A histidine on one of the target's helices lay where both helices of the binder could reach it, between a largely hydrophobic stretch of surface and a pair of arginines. The target was an IclR family transcriptional regulator from a Thermoleophilaceae bacterium, possibly a single domain of it, and the binder was a 71-residue minibinder.

Target sequence: MELLALGPRSAPELADALGVHVRTARRILKRLESEGYVALGRDRRRRYHPTMRIVAVAGQVVERAELTHTALPQVRALRDELGEDCHLGVPSHLSVLCLVHANGHRDSSRPPQLRELVPCHCTATGKALLAWREPWREAILTQPLASFTERTTTGPEWLRRELGRTVARGYSIEDREFDPDARGVAAPVFSDTGEAVAALAMVAPASRLPAERYRDIGGAVMHAARALTQQLRSDDQTQS

Starting binder: MKEDDKEKKEILKKLYKYIKKIKKLIKETKKQIEEAEKNGDDEKVEELQEVLQSYLKQSRILYKLYNFVIS

The two are predicted to dock like this:
């Protein structure tokens, strides 16, 4: 980030500005180029300059901030209704990023904290997103699935089957798959184009979320996720 | 060279629009914190302050991107 604040640079110019070897500066610029943030200029100076991908990054930052603003009341309301930890997660590369959280008022279950990254295949928010985001799901399922507990699903075909059940129910279930003492339920939040852009979750100690409660808690989480979905659609429908 | 200036201008225009959006969220959040403090709702104040810090960090990122493009 701060490297880009220096304007267009060649590898020697960047090395001088950072106080590093030119080989290091060249490696940094090549990495940024491979990700599309900079492009080599056509002039003889071999200088890199910013691309429209910087605008895409800025857009993502703002979209997440706007989602946080809209979602915080819903996350707080769900926490107040259920008494347990609630949070909103979004896809971030091959993980889930916690954008919003509200801690419950009882024993800690150690939910994801604001800006924490968690795995997709064994968390309620991750499975809710995987169930409705096919290209992202396929990218993740080609990676090794790490084991966190004896209950973690590490086989891709078993995970696909669980995601099928998630779609049928409308909500995901995390049953001691990431934290051996915790259970969670999550439901997707959709954009106006039908894409699952976030997941709203409740997480509790396993003893407070027995299987008999999944349907009632799942219904509450789905209702809150639908309310947030409608808010996102209303905001986008103000223009013809 | 002229093509680079055209791209630079377009990038700056879009970044400026994004900066205005995040500044609006910061202003609204500060107002919500003041109201929660007046009501004595300490939990809401704490939760909103965490969100405000996130927006301030994001605002700094947007300004760094803007300054990179302008230089």
């Amino acid at each position: 980030m701060e490297l880009l604040a220096l304007g267009p640079r060649s590898a020697p110019e960047l090395a001088d500005a950072l106080g590093v070897h030119v080989r290091t500066a060249r490696r940094i610029l090549k990495r940024l180029e491979s990700e599309g943030y900079v492009a080599l200029g056509r002039d003889r100076r071999r200088r890199y300059h910013p691309t429209m991908r910087i605008v895409a990054v800025a857009g993502q930052v703002v979209e997440r901030a706007e989602l946080t603003h809209t979602a915080l009341p819903q996350v707080r309301a769900l926490r107040d209704e259920l008494g347990e930890d609630c949070h909103l997660g979004v896809p971030s590369h091959l993980s889930v990023l916690c954008l919003v959280h509200a801690n419950g008022h009882r024993d800690s279950s150690r939910p994801p904290q604001l800006r924490e990254l968690v795995p997709c295949h064994c968390t309620a928010t991750g499975k809710a997103l995987l169930a409705w985001r096919e290209p992202w799901r396929e990218a993740i399922l080609t990676q090794p699935l790490a084991s966190f507990t004896e209950r973690t699903t590490t086989g891709p075909e078993w995970l696909r089957r669980e995601l099928g059940r998630t779609v049928a129910r409308g909500y995901s279930i995390e049953d001691r798959e990431f934290d051996p003492d915790a259970r969670g339920v999550a439901a997707p939040v959709f954009s106006d184009t039908g894409e699952a852009v976030a997941a709203l979750a409740m997480v509790a100690p396993a003893s407070r979320l027995p299987a008999e409660r999944y349907r009632d808690i799942g219904g509450a989480v789905m209702h809150a996720a639908r309310a947030l979905t409608q808010q996102l659609r209303s905001d986008d429908q103000t223009q013809s | 060279m002229k093509e680079d200036d055209k791209e630079k201008k377009e990038i700056l225009k879009k970044l400026y629009k994004y900066i205005k959006k995040i500044k609006k969220l910061i202003k609204e959040t500060k107002k919500q914190i003041e109201e929660a403090e007046k009501n004595g709702d300490d939990e809401k104040v704490e939760e909103l302050q965490e969100v405000l810090q996130s927006y301030l960090k994001q605002s700094r990122i947007l300004y760094k991107l803007y300054n990179f493009v302008i230089s």

Every structure and outcome described here was computed, and none was confirmed by experiment.

That histidine was the target's His69. In the starting model, the binder's first helix ran along target Met52, Val55, Val62 and Ala65 to meet it. The second helix reached from target Arg76 and Arg79, past His69, to a patch around Leu4 and Pro50. Each round made one or two swaps in the running best, which to begin with was the starting binder.

Round 1 combined Y18Q and L62W, and predicted affinity was far lower. Binder Tyr18 had rested on target Ala58, Gly59 and Val62, while binder Leu62 only grazed Ala58 and Val62. The variant could not be placed reliably on the target. Losing a broad ring over small residues may have been responsible, or crowding by tryptophan, but the swaps were not tested apart.

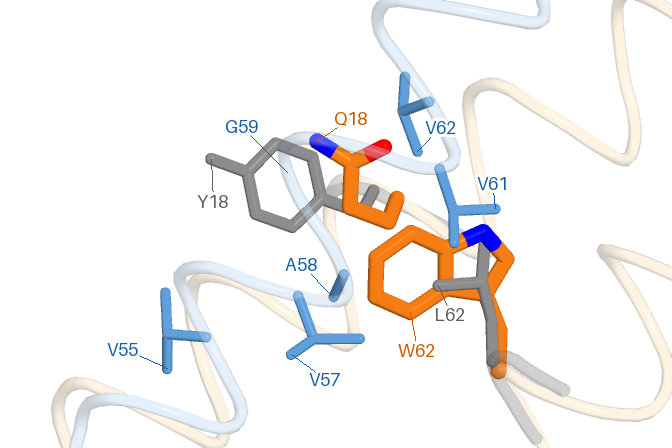
Y18Q and L62W laid onto the earlier design's pose, with old side chains in gray, new ones in orange and target residues, including Ala58, Gly59 and Val62, in blue. The close-ups each come from a single predicted structure, whose polar contacts are dashed; the description keeps to bonds found in a majority of the models.

In round 2, I11W was disfavored by the calculation. Binder Ile11 had nestled against target Thr51, Met52 and Val55, and with tryptophan there the model found no convincing arrangement of the complex. The large, rigid ring probably did not fit that space.

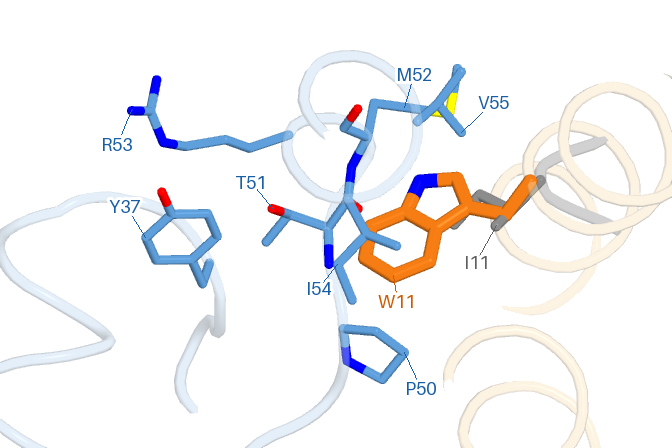
I11W laid onto the earlier design's pose, beside target Thr51, Met52 and Val55.

Round 3 made E7S, which was expected to help and became the running best. Neither glutamate nor serine at this spot early in the binder's first helix held a lasting contact with the target, so the contacts did not explain the gain.

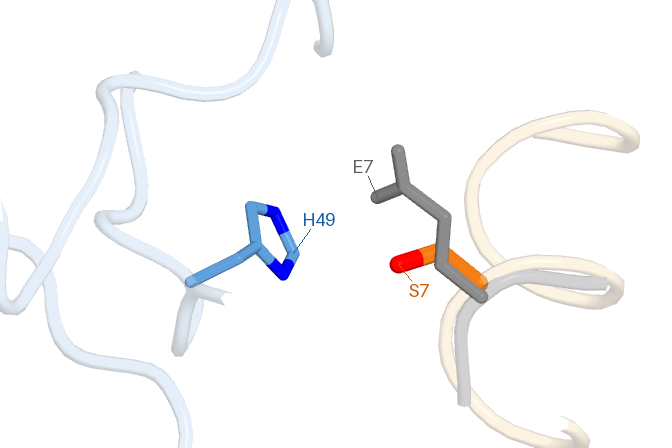
E7S, shown with target His49.

Round 4 paired E47Q with Y55F, and predicted affinity was higher. Binder Glu47 had formed salt bridges with target Arg76 and Arg79. Gln47 instead lay against Leu72 and hydrogen-bonded to Arg76 and the backbone of His101, while binder Glu43 gained a salt bridge to Arg76. An amide can donate hydrogen bonds as well as accept them, which may have suited this spot. Binder Phe55 gave up the tyrosine's hydrogen bonds to the target backbone but stayed against Ala65, Thr68 and His69. Both swaps were carried forward, and neither could be credited alone.

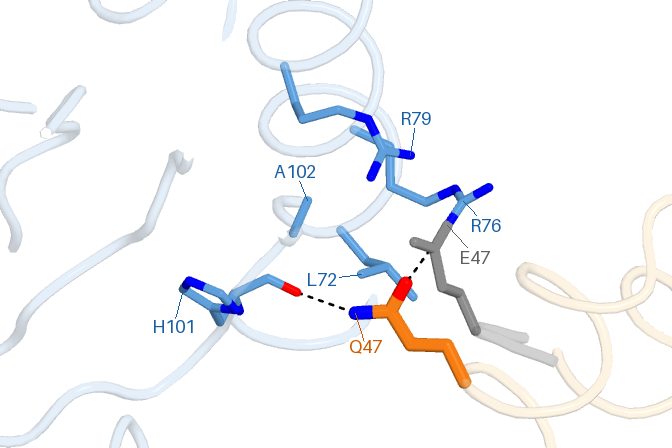
E47Q among target Leu72, Arg76, Arg79 and His101.

With K21L and E28S in round 5, the design was much less likely to bind, by the model. Binder Leu21 met target Val62 as the lysine had, and binder Ser28 kept the hydrogen bond to target His69. The contacts offered no clear reason for so large a drop, a reminder that keeping the same partners does not make two side chains equivalent.

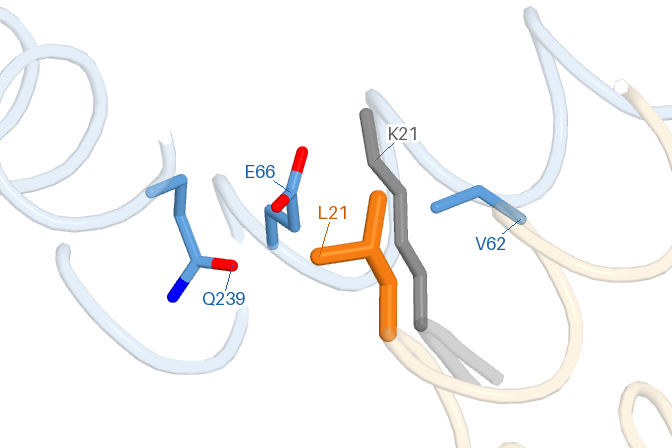
K21L near target Val62, Glu66 and Gln239.

Round 6 tried L48A, and the calculation strongly disfavored it. Binder Leu48 had only brushed target Leu72, and alanine made no persistent contact. Since so little direct contact was lost, the leucine may also have supported the binder's own helix packing.

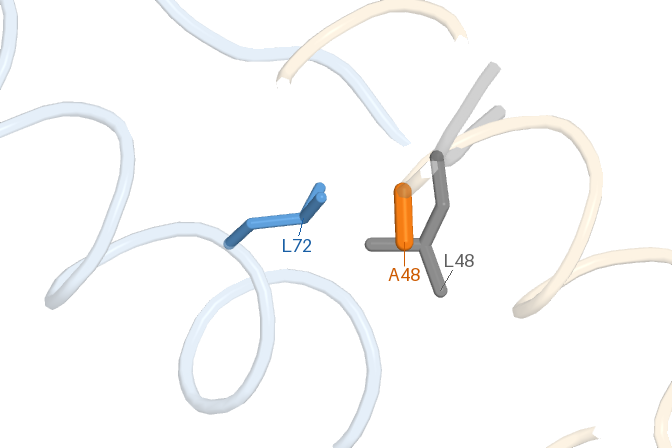
L48A beside target Leu72.

Q32H, in round 7, left predicted affinity about the same and was not kept. Glutamine and histidine alike made only glancing contact with target His69, as might be expected at the rim of an interface.

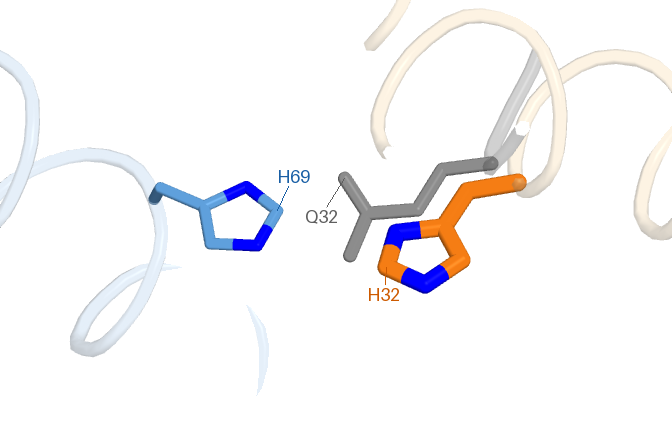
Q32H beside target His69.

Round 8 introduced I22R, which was expected to hurt badly. Binder Ile22 had scarcely reached target Ala65, yet the arginine variant had no dependable placement on the target. A long, charged side chain may have disturbed hydrophobic packing within the binder or next to the target helix.

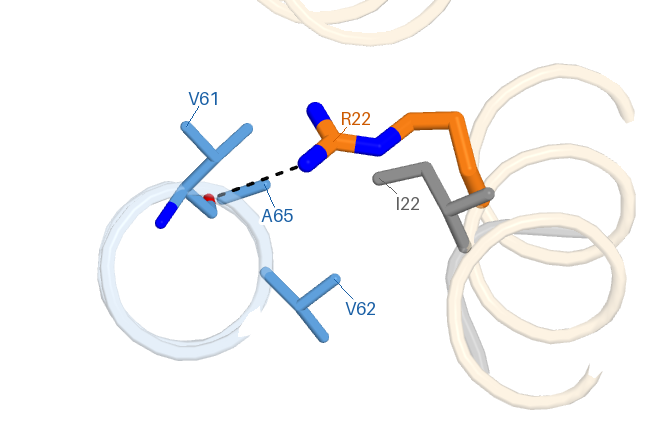
I22R with target Val61, Val62 and Ala65.

In round 9, the calculation was indifferent to E10V, and the running best stood. Binder Glu10 had skimmed target Met52, whereas valine held no regular contact. That light touch appeared to matter little.

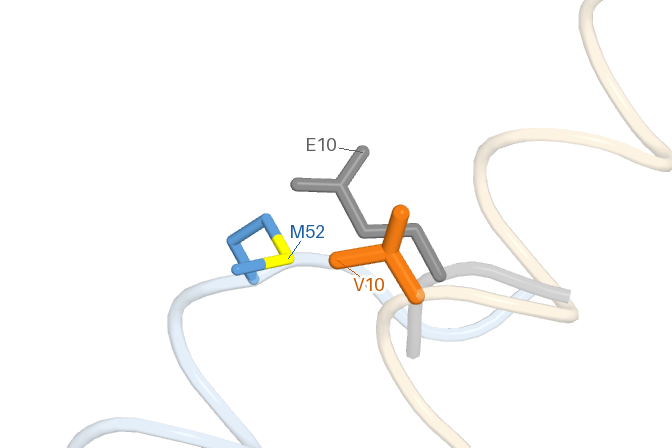
E10V near target Met52.

Round 10 brought K14I together with F55I, and the design was about as likely to bind as before, by the model. Binder Ile14 kept the lysine's contact with target Val55 but lost Met52. Binder Ile55 held on to target Ala65 and His69 but lost Thr68, and the hydrogen bond from binder Glu28 to His69 disappeared. New packing may have compensated, as binder Ile22 met target Ala65, and binder Leu48 and Val51 met target Leu72. Neither swap was retained.

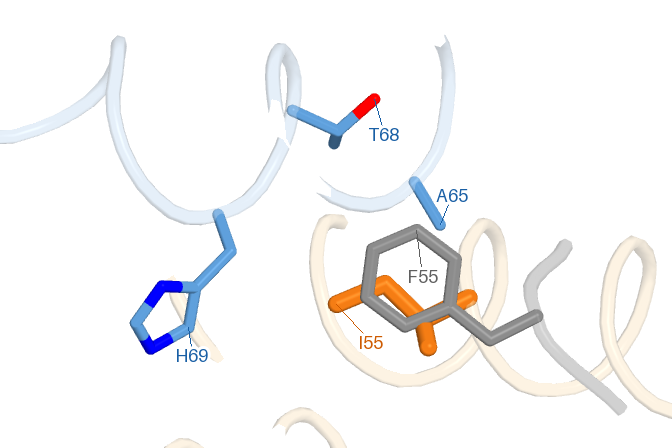
F55I against target Ala65, Thr68 and His69.

The swap in round 11 was K44R, and predicted affinity was lower. Binder Lys44 had lain along target Arg76. Arginine did too, but brought its positive charge close to that of Arg76. Repulsion was the likely cost of this seemingly conservative change.

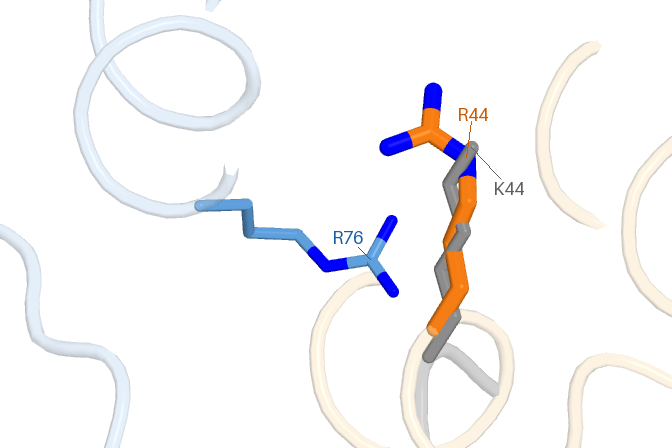
K44R next to target Arg76.

Round 12 tested F55L alone, and it was heavily disfavored by the calculation. Where binder Phe55 had spanned target Ala65, Thr68 and His69, leucine reached only Ala65, and new packing by binder Ile22 and Leu48 did not make up for it. Isoleucine had preserved the His69 contact in round 10, which suggested that reaching this histidine mattered, although that comparison included a second swap.

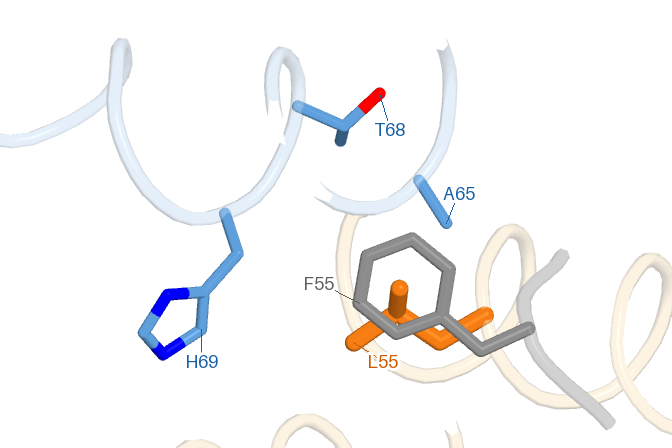
F55L with target Ala65, Thr68 and His69.

E28K and F68M came together in round 13 and were expected to hurt. Binder Lys28 touched target His69 without the glutamate's hydrogen bond, although binder Gln32 picked one up. Binder Phe68 had covered target Leu4, Ala5, Gly7, Pro8 and Pro50, whereas methionine met Leu4 and Arg9, with a backbone hydrogen bond to the latter. A flat ring may have suited that patch better, but either swap could have caused the loss.

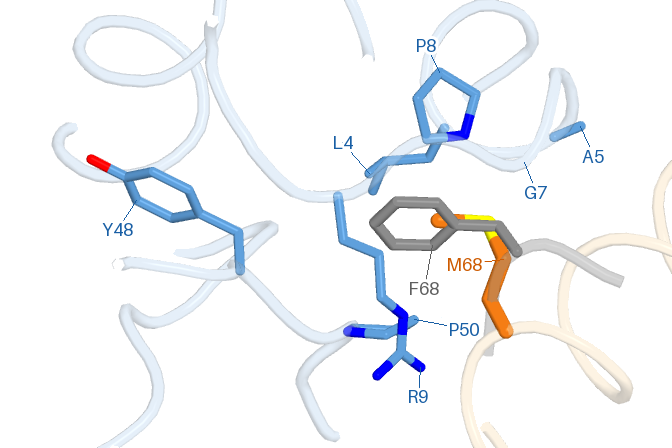
F68M among target Leu4, Ala5, Gly7, Pro8, Arg9 and Pro50.

Round 14 made I11M, and the design was more likely to bind, by the model. In the running best, binder Ile11 had touched target Met52 and Val55, and methionine reached Thr51 as well. Elsewhere, binder Leu15 met target Val55, binder Lys21 met Glu66, and binder Asp4 formed a salt bridge with Arg42. Some second-helix contacts slipped, including that of Phe55 with target Thr68. A flexible, unbranched chain could plausibly settle where tryptophan had not. This variant became the running best.

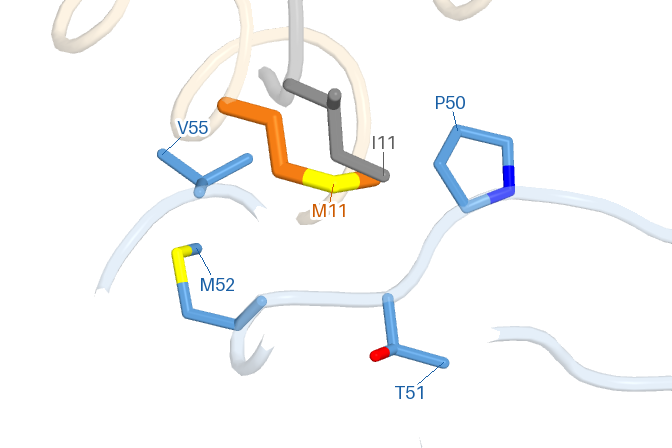
I11M with target Pro50, Thr51, Met52 and Val55.

Round 15 joined F55I to K64F, and predicted affinity was lower. Binder Ile55 still touched target Ala65 and His69, and binder Phe64 added target Met1 to the lysine's contact with Ala5. Other packing appeared too, but binder Asp4, Glu10 and Leu15 lost their target partners. That loosening of the first helix may have outweighed the gains, though it could not be assigned to either swap.

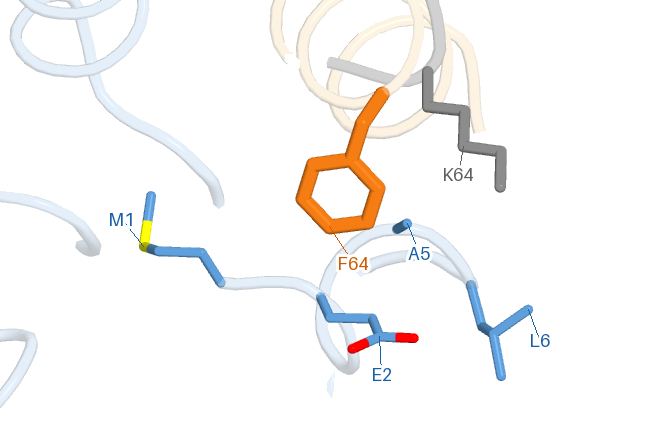
K64F near target Met1, Glu2, Ala5 and Leu6.

In round 16, Q58I with L65F was expected neither to help nor to hurt, and the pair was set aside. Binder Ile58 sat on target Val61 as the glutamine had. Binder Phe65 pressed against target Met1, Ala5, Ile54 and Ala58, where leucine had made only faint contact, while the salt bridge from binder Asp4 was lost. More packing did not by itself raise predicted affinity.

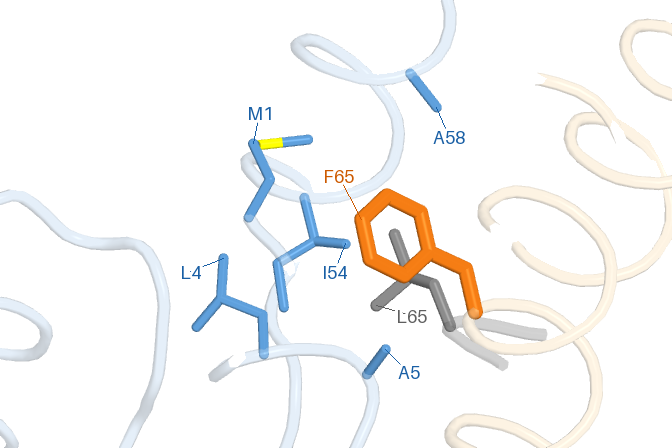
L65F among target Met1, Ala5, Ile54 and Ala58.

Round 17 made Y63K, which left predicted affinity essentially unchanged and was not adopted. Neither side chain engaged the target consistently. The salt bridge between binder Asp4 and target Arg42 again vanished without an evident penalty, so it probably contributed little.

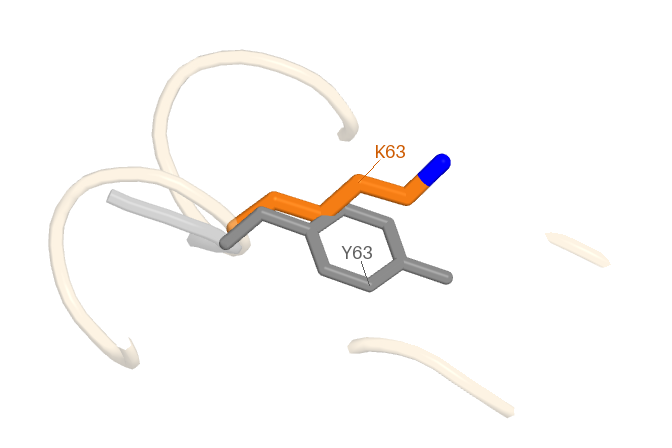
Y63K, with no target residue close enough to be drawn.

The best design overall was the one from round 14, carrying E7S, I11M, E47Q and Y55F. Its predicted affinity was far higher than that of the starting binder, and its interface was modelled with confidence.

Final binder: MKEDDKSKKEMLKKLYKYIKKIKKLIKETKKQIEEAEKNGDDEKVEQLQEVLQSFLKQSRILYKLYNFVIS

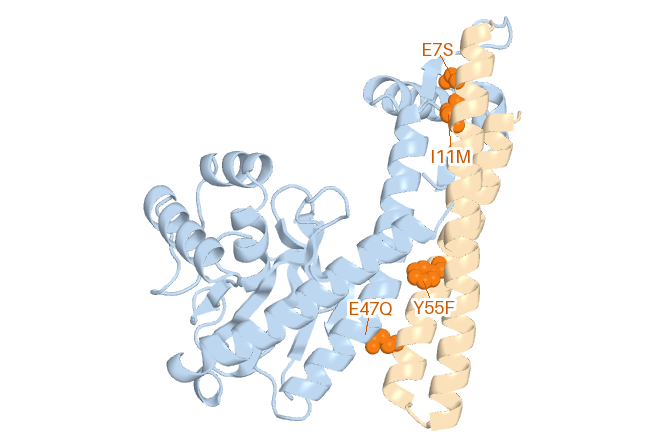
The whole final complex, with the target in pale blue, the binder in pale orange and the side chains that differ from the start as orange spheres.

Against this target, the predictions favored a well-fitted hydrophobic face with polar residues toward the arginines. On the binder's first helix, that meant a flexible methionine at position 11 against target Thr51, Met52 and Val55, and serine at 7 for reasons the contacts did not reveal. It also meant keeping Tyr18 over target Ala58 and Gly59, Lys21 by Val62 and Glu66, and Glu28 at His69, although those three were changed only in paired swaps. On the second helix, the predictions favored phenylalanine at 55 against target Ala65 and His69, together with glutamine at 47 bonding to Arg76 and the His101 backbone. Acidic Glu43 faced the target arginines, and a paired swap tentatively supported a ring at 68 over target Leu4 and Pro50.

The changes to avoid, by the model, were tryptophan at binder position 11, leucine at 55, arginine at 44 beside target Arg76, and charging Ile22 or shrinking Leu48. Those last two residues hardly met the target, yet the predictions strongly favored keeping their hydrophobic side chains.